Side-chain swaps in a nanobody against TnpV

The target is the TnpV protein from Micrococcaceae: MNTYGKFAQEAWKTTAPAEYALIPDPVQWFEALGEEAAQRVGELMMELAGPDPAGEAYLEKVGRLNASKMQAEEIVRAEMLTPDPSVQQEPEEDEEESGVTQMLRVVEQINREDRAYWDEVARQEAEQD

The starting nanobody, numbered sequentially along its chain, is: EVQLVESGGGLVQAGGSLRLSCAASGSISSATAVGWYRQAPGKQRVVVASIFQRGTTYYSNSVKGRFTISRDNAKNTVYLQMNSLKPEDTAVYYCWLMAPGPRFYWGQGTQVTVSS

The two are predicted to dock like this:
């Protein structure tokens, strides 16, 4: 299992245990997710890097490609590998809408506001993006 | 929001085949994964098969070699071809979709009953 699959498996165990429990052979499932993530990182890296600038030196190119890979990994971790604690669907009006569901909506709003405030200062927000 | 509607369930004798379909109200081409889970009477729900955005598949050990998942992105439809059915495959089968985020959606289910 690659590093993306390992990351996702741990994140799901912690953050989305109900969804994790549905998977009878989680190692195989997260191996597949990890391979999907690796292919996505490669695609995003190439897209973010773009064509080589004219006159680019070797070390400048290495730095640019490394930065593009790091950025692609952040996007993929957020989009594919990190469960959002606010996974609540829009509930049907007469479904079991509990105080828990309402509280999760409030927590998500607070986290969105906190994230906007801390974007410049800290990247250590513990919340899903 | 994605709505999922399953069809194709029914009664079949052991050794027979069924093909389940799942129609999605939104595009499945952008989904990280789509798939099927099942719940037999008195059992936990379990994922049976998944197909990821770029075509990688997952099958639980209990169905590997007998079931085939596929999708048609143009029709926003996911399929589960079930061959060599056994009484142990009797369950309600649910389509599910994992959107970026990730966010999960599932349908209302279709009954599959395999008689011995």

All structures and binding changes here come from computational modelling, and none has been measured.

Judged against the starting design, our first template, Phe52Tyr confers greatly diminished predicted binding. In the binder's CDR2, Phe52 lies against Trp29, Ala32, Leu33 and Glu36 of a target helix. With tyrosine there, the model cannot place the binder reliably. The only addition is a hydroxyl, so this largely nonpolar site may have neither room nor a hydrogen-bond partner for it.

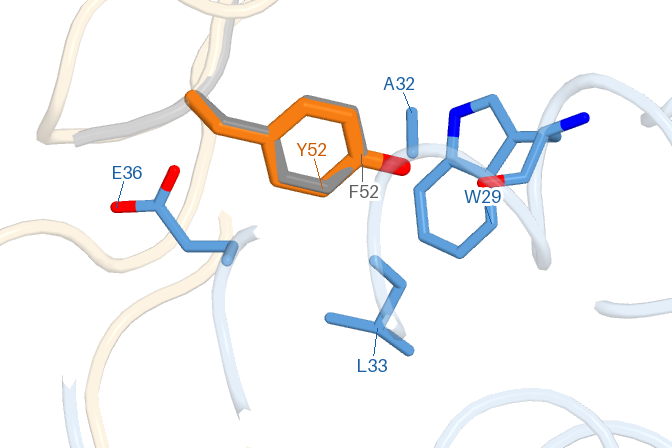
Phe52Tyr is laid onto the template's pose, with the old side chain gray, the new one orange, and target Trp29, Ala32, Leu33 and Glu36 blue. Each close-up shows one of several predicted models, with close polar atoms joined by dashes; the text goes by what most predictions agree on, which may be fewer bonds.

According to the prediction, Ser50Asp + Arg54Gln makes the binder worse at holding the target. In CDR2, Asp50 keeps serine's hydrogen bond to target Trp29, and Gln54 still meets target Glu36 and Gln39, but arginine's salt bridges to Glu36 and Glu43 are gone. Both swaps make the binder more negative beside an acidic helix, a plausible cost that cannot be assigned to either alone.

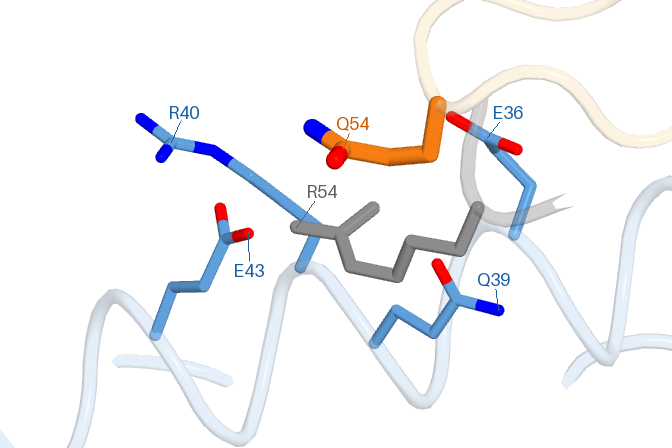
Arg54Gln is shown beside target Glu36, Gln39, Arg40 and Glu43.

As a result of Tyr58Gly + Gly101Pro, predicted affinity is lost. Tyr58 in CDR2 covers target Asp25, Gln28 and Trp29, whereas glycine only grazes Gln28. In CDR3, Gly101 makes a main-chain hydrogen bond with target Glu79; proline, which has no amide hydrogen, lacks that bond and rests on target Asp84 as the binder shifts. Either loss could matter.

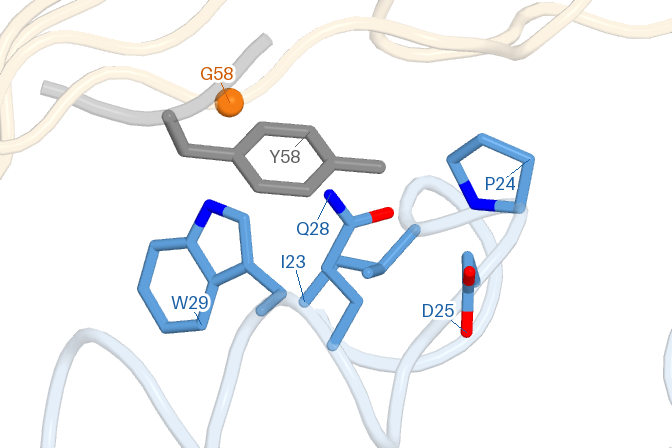
Tyr58Gly is shown with target Asp25, Gln28, Trp29 and their neighbors.

Compared with the template, Tyr58Ile confers improved binding in the model. Isoleucine keeps target Gln28 and Trp29, gives up Asp25 and reaches Ala32, which binder Thr56 releases as the pose adjusts. A compact, branched hydrophobe may fit this face of the helix better than the long aromatic side chain. This variant becomes the template.

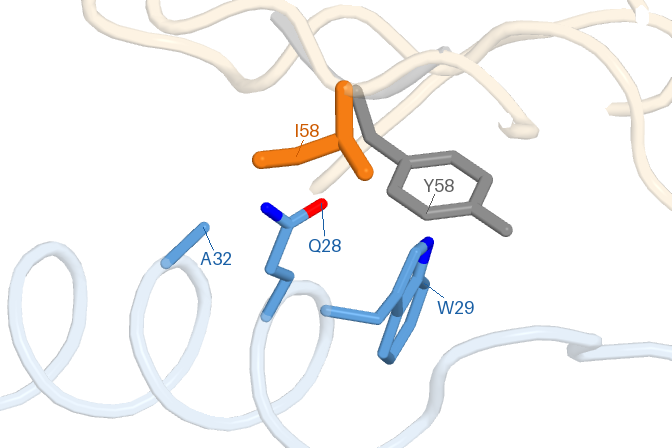
Tyr58Ile is shown against target Gln28, Trp29 and Ala32, with the old binder laid onto the new pose.

The prediction is that Ile58Asn leaves the binder much worse at holding the target. Asparagine touches target Trp29 but no longer Gln28 or Ala32, and in the shifted pose binder Met98 comes away from Trp29. In this template, the polar swap seems to loosen the packing around the tryptophan.

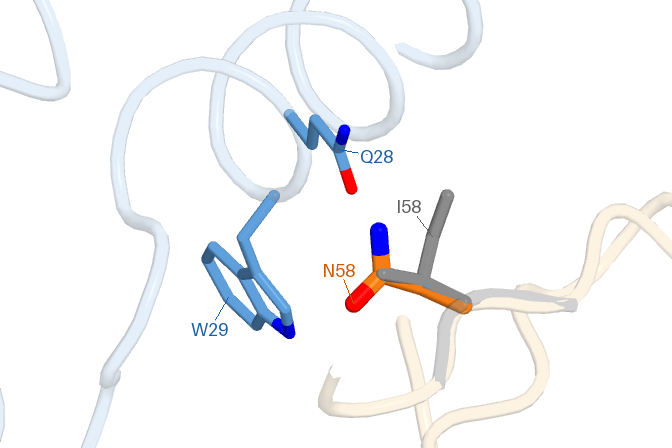
Ile58Asn is shown beside target Gln28 and Trp29, with the old binder laid onto the new pose.

With Gly101Gln, computed affinity is lost. The main-chain hydrogen bond from this CDR3 position to target Glu79 survives, and binder Pro102 even gains a contact with Glu79 as the pose moves, so the contacts do not explain the drop. Perhaps the loop needs a backbone shape that glycine adopts more easily.

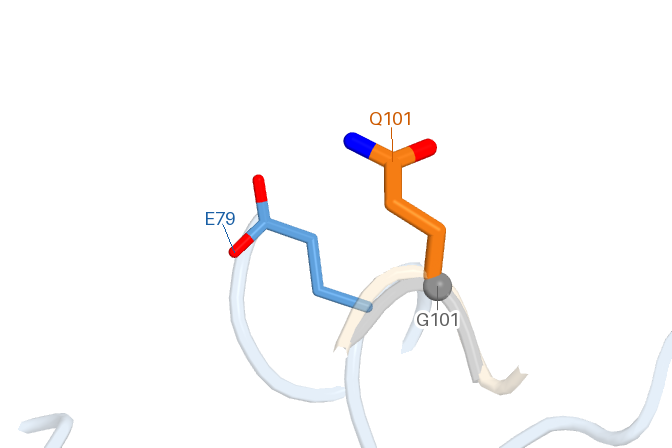
Gly101Gln is shown next to target Glu79, with the old binder laid onto the new pose.

Relative to the template, Ile58Asn + Pro102Val + Phe104Asn confers improved predicted binding. This time Asn58 lies against target Gln28 and Trp29 and hydrogen-bonds to the Gln28 backbone. In CDR3, Val102 keeps proline's contacts with target Thr82 and Pro83 and adds Trp12 and Met80, good partners for a small hydrophobe. Binder Phe104 covers that same Trp12, while Asn104 only brushes target Glu19. The framework also resettles, with binder Tyr37 and Gln44 replacing Arg45 and Val47 against target Leu22. Since Ile58Asn alone is strongly unfavorable, the CDR3 swaps presumably offset it or change its setting, though their separate effects are unknown. All three pass into the new template.

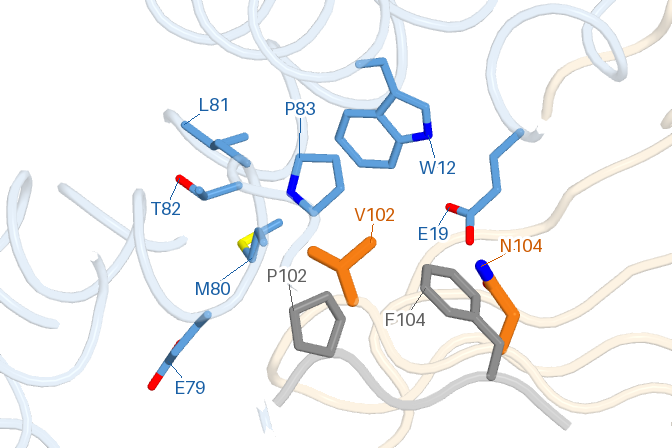
Pro102Val + Phe104Asn is shown with target Trp12, Glu19, Met80, Thr82 and Pro83, the old binder laid onto the new pose.

In the model, Arg54Tyr + Thr56Arg makes the binder better at holding the target. Arg54 in CDR2 forms salt bridges with target Glu36 and Glu43, but also sits near the positive charge of target Arg40. Tyrosine lies along Glu36, Gln39, Arg40 and Glu43 and hydrogen-bonds to the last. Meanwhile, where binder Thr56 touches only target Ala32, Arg56 extends over Glu35 and Glu36 too and forms a salt bridge with Glu36. The pair seems to move the positive charge away from a repulsive neighbor while covering more of the helix. Both swaps join the template.

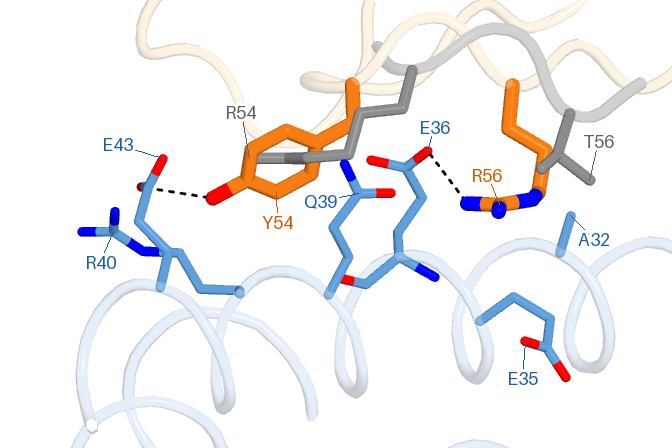
Arg54Tyr + Thr56Arg is shown along target Ala32, Glu35, Glu36, Gln39, Arg40 and Glu43.

As a result of Gly101Lys + Val102Pro, a great deal of predicted affinity is lost. In the template, these CDR3 residues supply the main-chain bond to target Glu79 and the packing against Trp12, Met80, Thr82 and Pro83. The variant has no dependable docked position, so there are no new contacts to read. Proline at 102 is tolerated in earlier templates, which casts some suspicion on the lysine, but the surroundings have changed and neither swap is isolated.

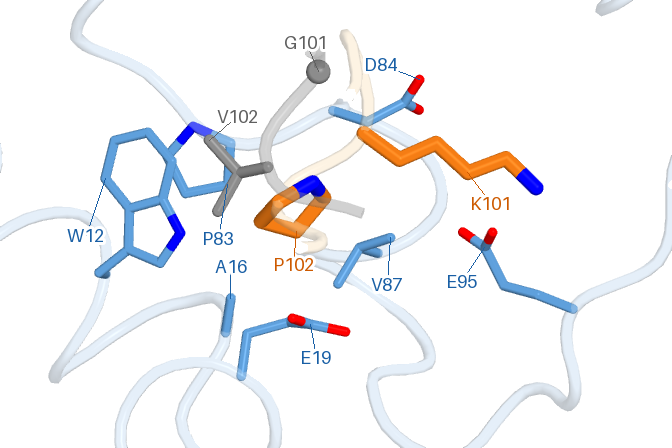
Gly101Lys + Val102Pro is shown with target residues including Trp12, Glu19, Pro83 and Asp84.

Set against the template, Tyr54Ser + Asn58His + Val102Asn confers sharply diminished modelled binding. Ser54 hydrogen-bonds to target Glu36 but is too short to cover the helix out to Glu43. His58 stays against target Gln28 and Trp29 without asparagine's hydrogen bond. Asn102 bonds to the backbone of target Met80 and Thr82, yet leaves Pro83 and puts a polar amide beside Trp12, from which binder Met98 withdraws. The new hydrogen bonds apparently cannot repay the packing lost across both loops.

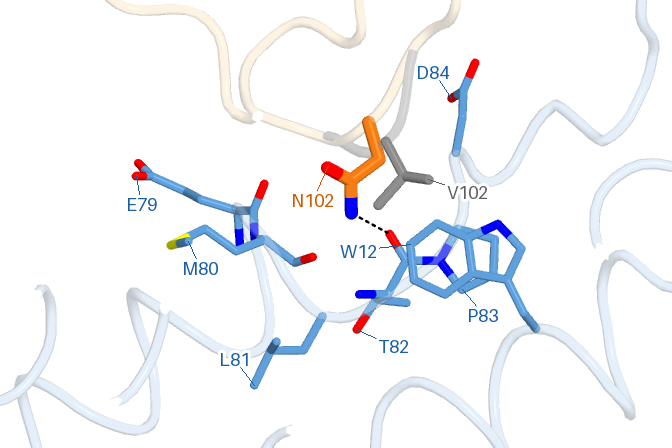
Val102Asn is shown with target Trp12 and the stretch from Glu79 to Asp84.

Phe52Leu + Pro100Gly is predicted to make the binder far worse at holding the target. Phe52 normally rests on the target helix between Trp29 and Glu36, and Pro100 in CDR3 touches target Glu79; with both replaced, the model finds no convincing complex. Leucine keeps the hydrophobic character but lacks the flat ring, and glycine may slacken a loop that proline stiffens. Either or both could be responsible.

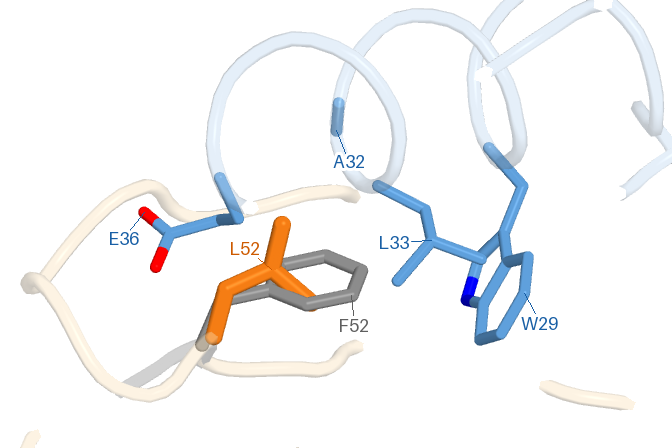
Phe52Leu is laid onto the template's pose beside target Trp29, Ala32, Leu33 and Glu36.

With Val102Leu, much of the computed affinity is lost. Leucine touches the same target residues as valine, Trp12, Met80, Thr82 and Pro83, and adds Leu81. However, the pose shifts and the hydrogen bond from this residue's backbone to target Gln88 disappears. The contacts hardly account for so large a fall, though the longer side chain may push CDR3 out of a snug fit. Touching more of the target need not mean fitting it better.

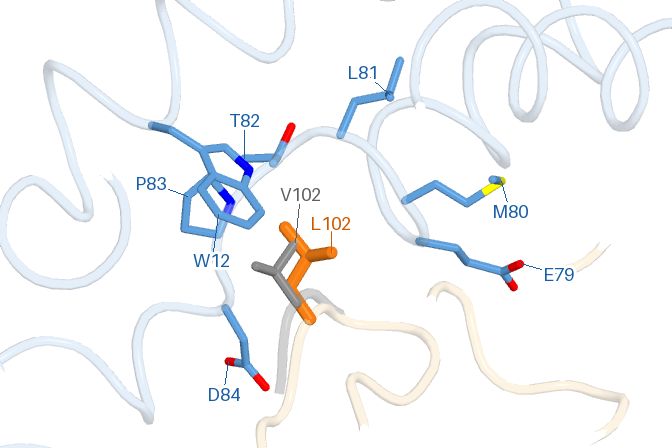
Val102Leu is shown with target Trp12 and Glu79 through Asp84, the old binder laid onto the new pose.

Judged against the template, Asn58Thr confers essentially no change in predicted binding. Threonine keeps the contact with target Trp29 but gives up both the packing and the hydrogen bond at Gln28. That suggests the Gln28 interaction is dispensable here, or that threonine's branched shape makes up for it. The template keeps Asn58.

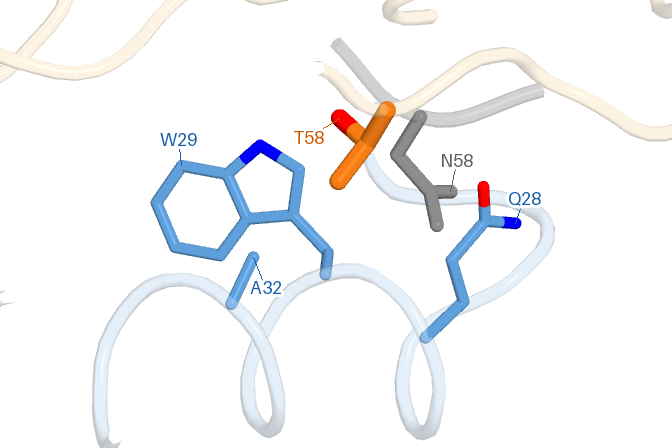
Asn58Thr is shown beside target Gln28, Trp29 and Ala32.

According to the model, Ser50Arg + Phe52Met + Tyr54Asn leaves the binder much worse at holding the target. The three original CDR2 residues follow the target helix, from serine's hydrogen bond at Trp29 to tyrosine's at Glu43, and without them the binder's placement is uncertain. Arginine may crowd a site that suits serine, and two aromatic rings vanish at once, so no single cause can be picked out.

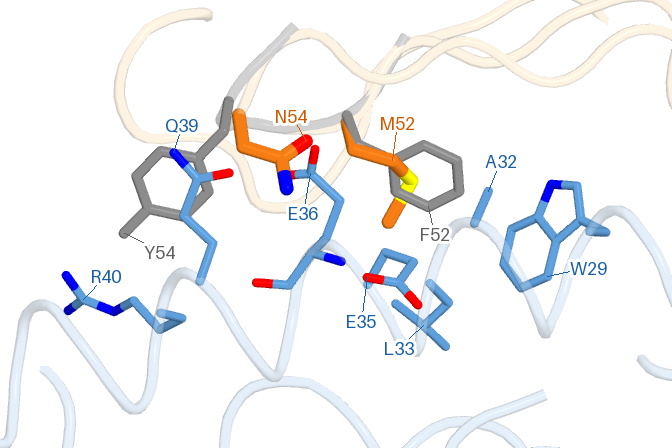
Phe52Met + Tyr54Asn is laid onto the template's pose with target Trp29, Leu33, Glu36, Gln39, Arg40 and their neighbors.

Following Phe52Trp + Gly55Gln + Tyr105Phe, predicted affinity falls steeply. In the template, binder Gly55 only skims target Glu36 and Tyr105 in CDR3 has no lasting contact, whereas Phe52 is well seated on the helix. The variant yields no trustworthy pose. An oversized indole at position 52 is the natural suspect, although losing glycine could also distort CDR2.

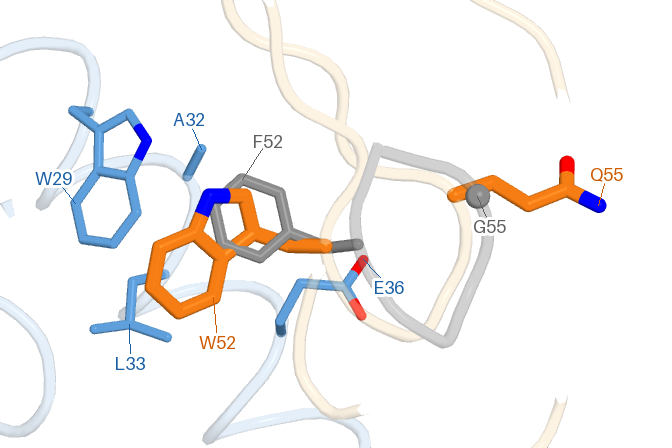
Phe52Trp + Gly55Gln is laid onto the template's pose near target Trp29, Ala32, Leu33 and Glu36.

Compared with the template, Arg56Gly + Tyr59Gly + Gly101Ser confers greatly diminished computed binding. Gly56 retains a backbone hydrogen bond to target Glu36 but loses the salt bridge and all of arginine's packing. Gly59 no longer makes tyrosine's backbone bond to target Gln28, while Ser101 preserves the bond to target Glu79. Binder Gln53 and Asn61 also lose backbone bonds to the target, so the two new glycines may loosen CDR2 as a whole. A cost from the serine cannot be excluded.

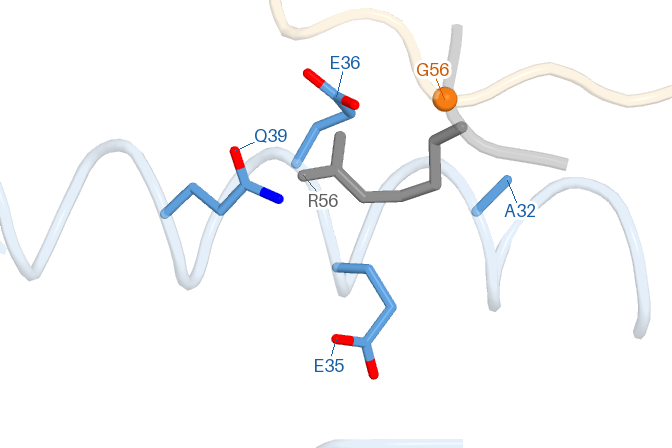
Arg56Gly is shown with target Ala32, Glu35, Glu36 and Gln39.

By the prediction, Phe52His makes the binder far worse at holding the target. Histidine offers a flat ring in place of the one lying on target Trp29, Ala32, Leu33 and Glu36, but it is smaller and more polar, and the model cannot settle on a binding mode. Taken with the tyrosine variant, this suggests that the site needs phenylalanine's size and nonpolar surface together.

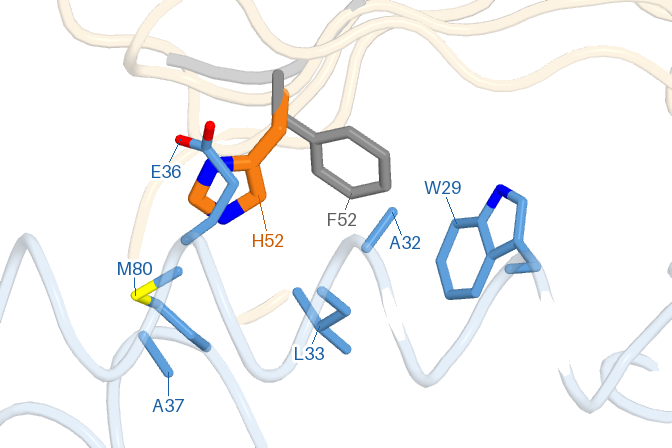
Phe52His is laid onto the template's pose among target Trp29, Ala32, Leu33, Glu36, Ala37 and Met80.

As a result of Thr32Tyr + Tyr54His, much predicted affinity is lost. In CDR1, Tyr32 keeps threonine's contact with target Met80 and adds packing and a hydrogen bond at Glu79. His54 hydrogen-bonds to target Glu36 and Glu43 but no longer covers Arg40. Locally this looks reasonable, yet the pose moves and binder Gln53 and Arg56 both lose their backbone bonds to Glu36. The pair may unseat CDR2 from the helix, although neither swap can be blamed alone.

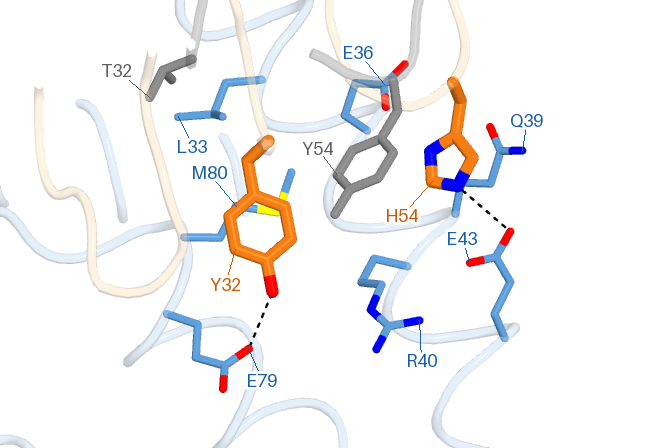
Thr32Tyr + Tyr54His is shown with target residues including Glu36, Arg40, Glu43, Glu79 and Met80.

The best design overall carries Arg54Tyr + Thr56Arg + Tyr58Asn + Pro102Val + Phe104Asn. It is predicted to bind far better than the starting nanobody, and its interface is modelled with confidence.

Its sequence is: EVQLVESGGGLVQAGGSLRLSCAASGSISSATAVGWYRQAPGKQRVVVASIFQYGRTNYSNSVKGRFTISRDNAKNTVYLQMNSLKPEDTAVYYCWLMAPGVRNYWGQGTQVTVSS

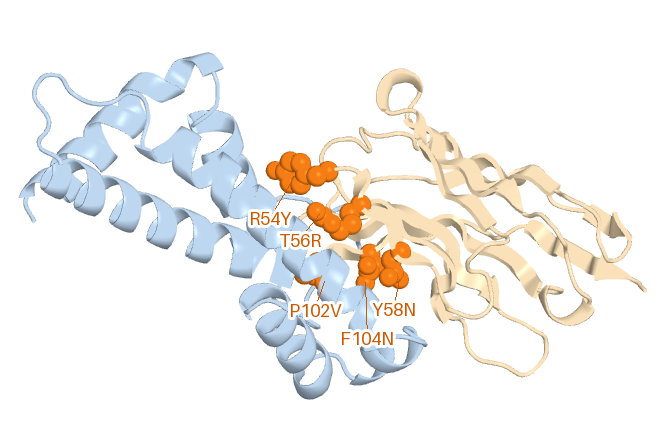
The whole final complex is shown with the target pale blue, the binder pale orange, and the side chains that differ from the start as orange spheres.

The predictions favor a binder whose CDR2 lies closely along the target helix from Gln28 to Glu43. At its center is binder Phe52, and every variant that replaces it, alone or in company, loses a reliable pose. Around it, the favored arrangement is a small Ser50 bonding to target Trp29, Tyr54 covering the helix near target Arg40, and Arg56 pairing with target Glu36. Binder position 58 depends on its setting: isoleucine beats tyrosine and asparagine with the original CDR3, while asparagine and threonine do about equally well in the final design.

In CDR3, the predictions favor glycine at 101, with its main chain bonded to target Glu79, and a compact valine at 102 against target Trp12 and Met80. The valine comes paired with binder Asn104, which hydrogen-bonds to target Glu19 in the final model. The predictions argue against adding a side chain at 101 or lengthening the one at 102, and against combinations that make CDR2 more negative, strip it of side chains, or gain local hydrogen bonds at the expense of its backbone bonds to target Glu36.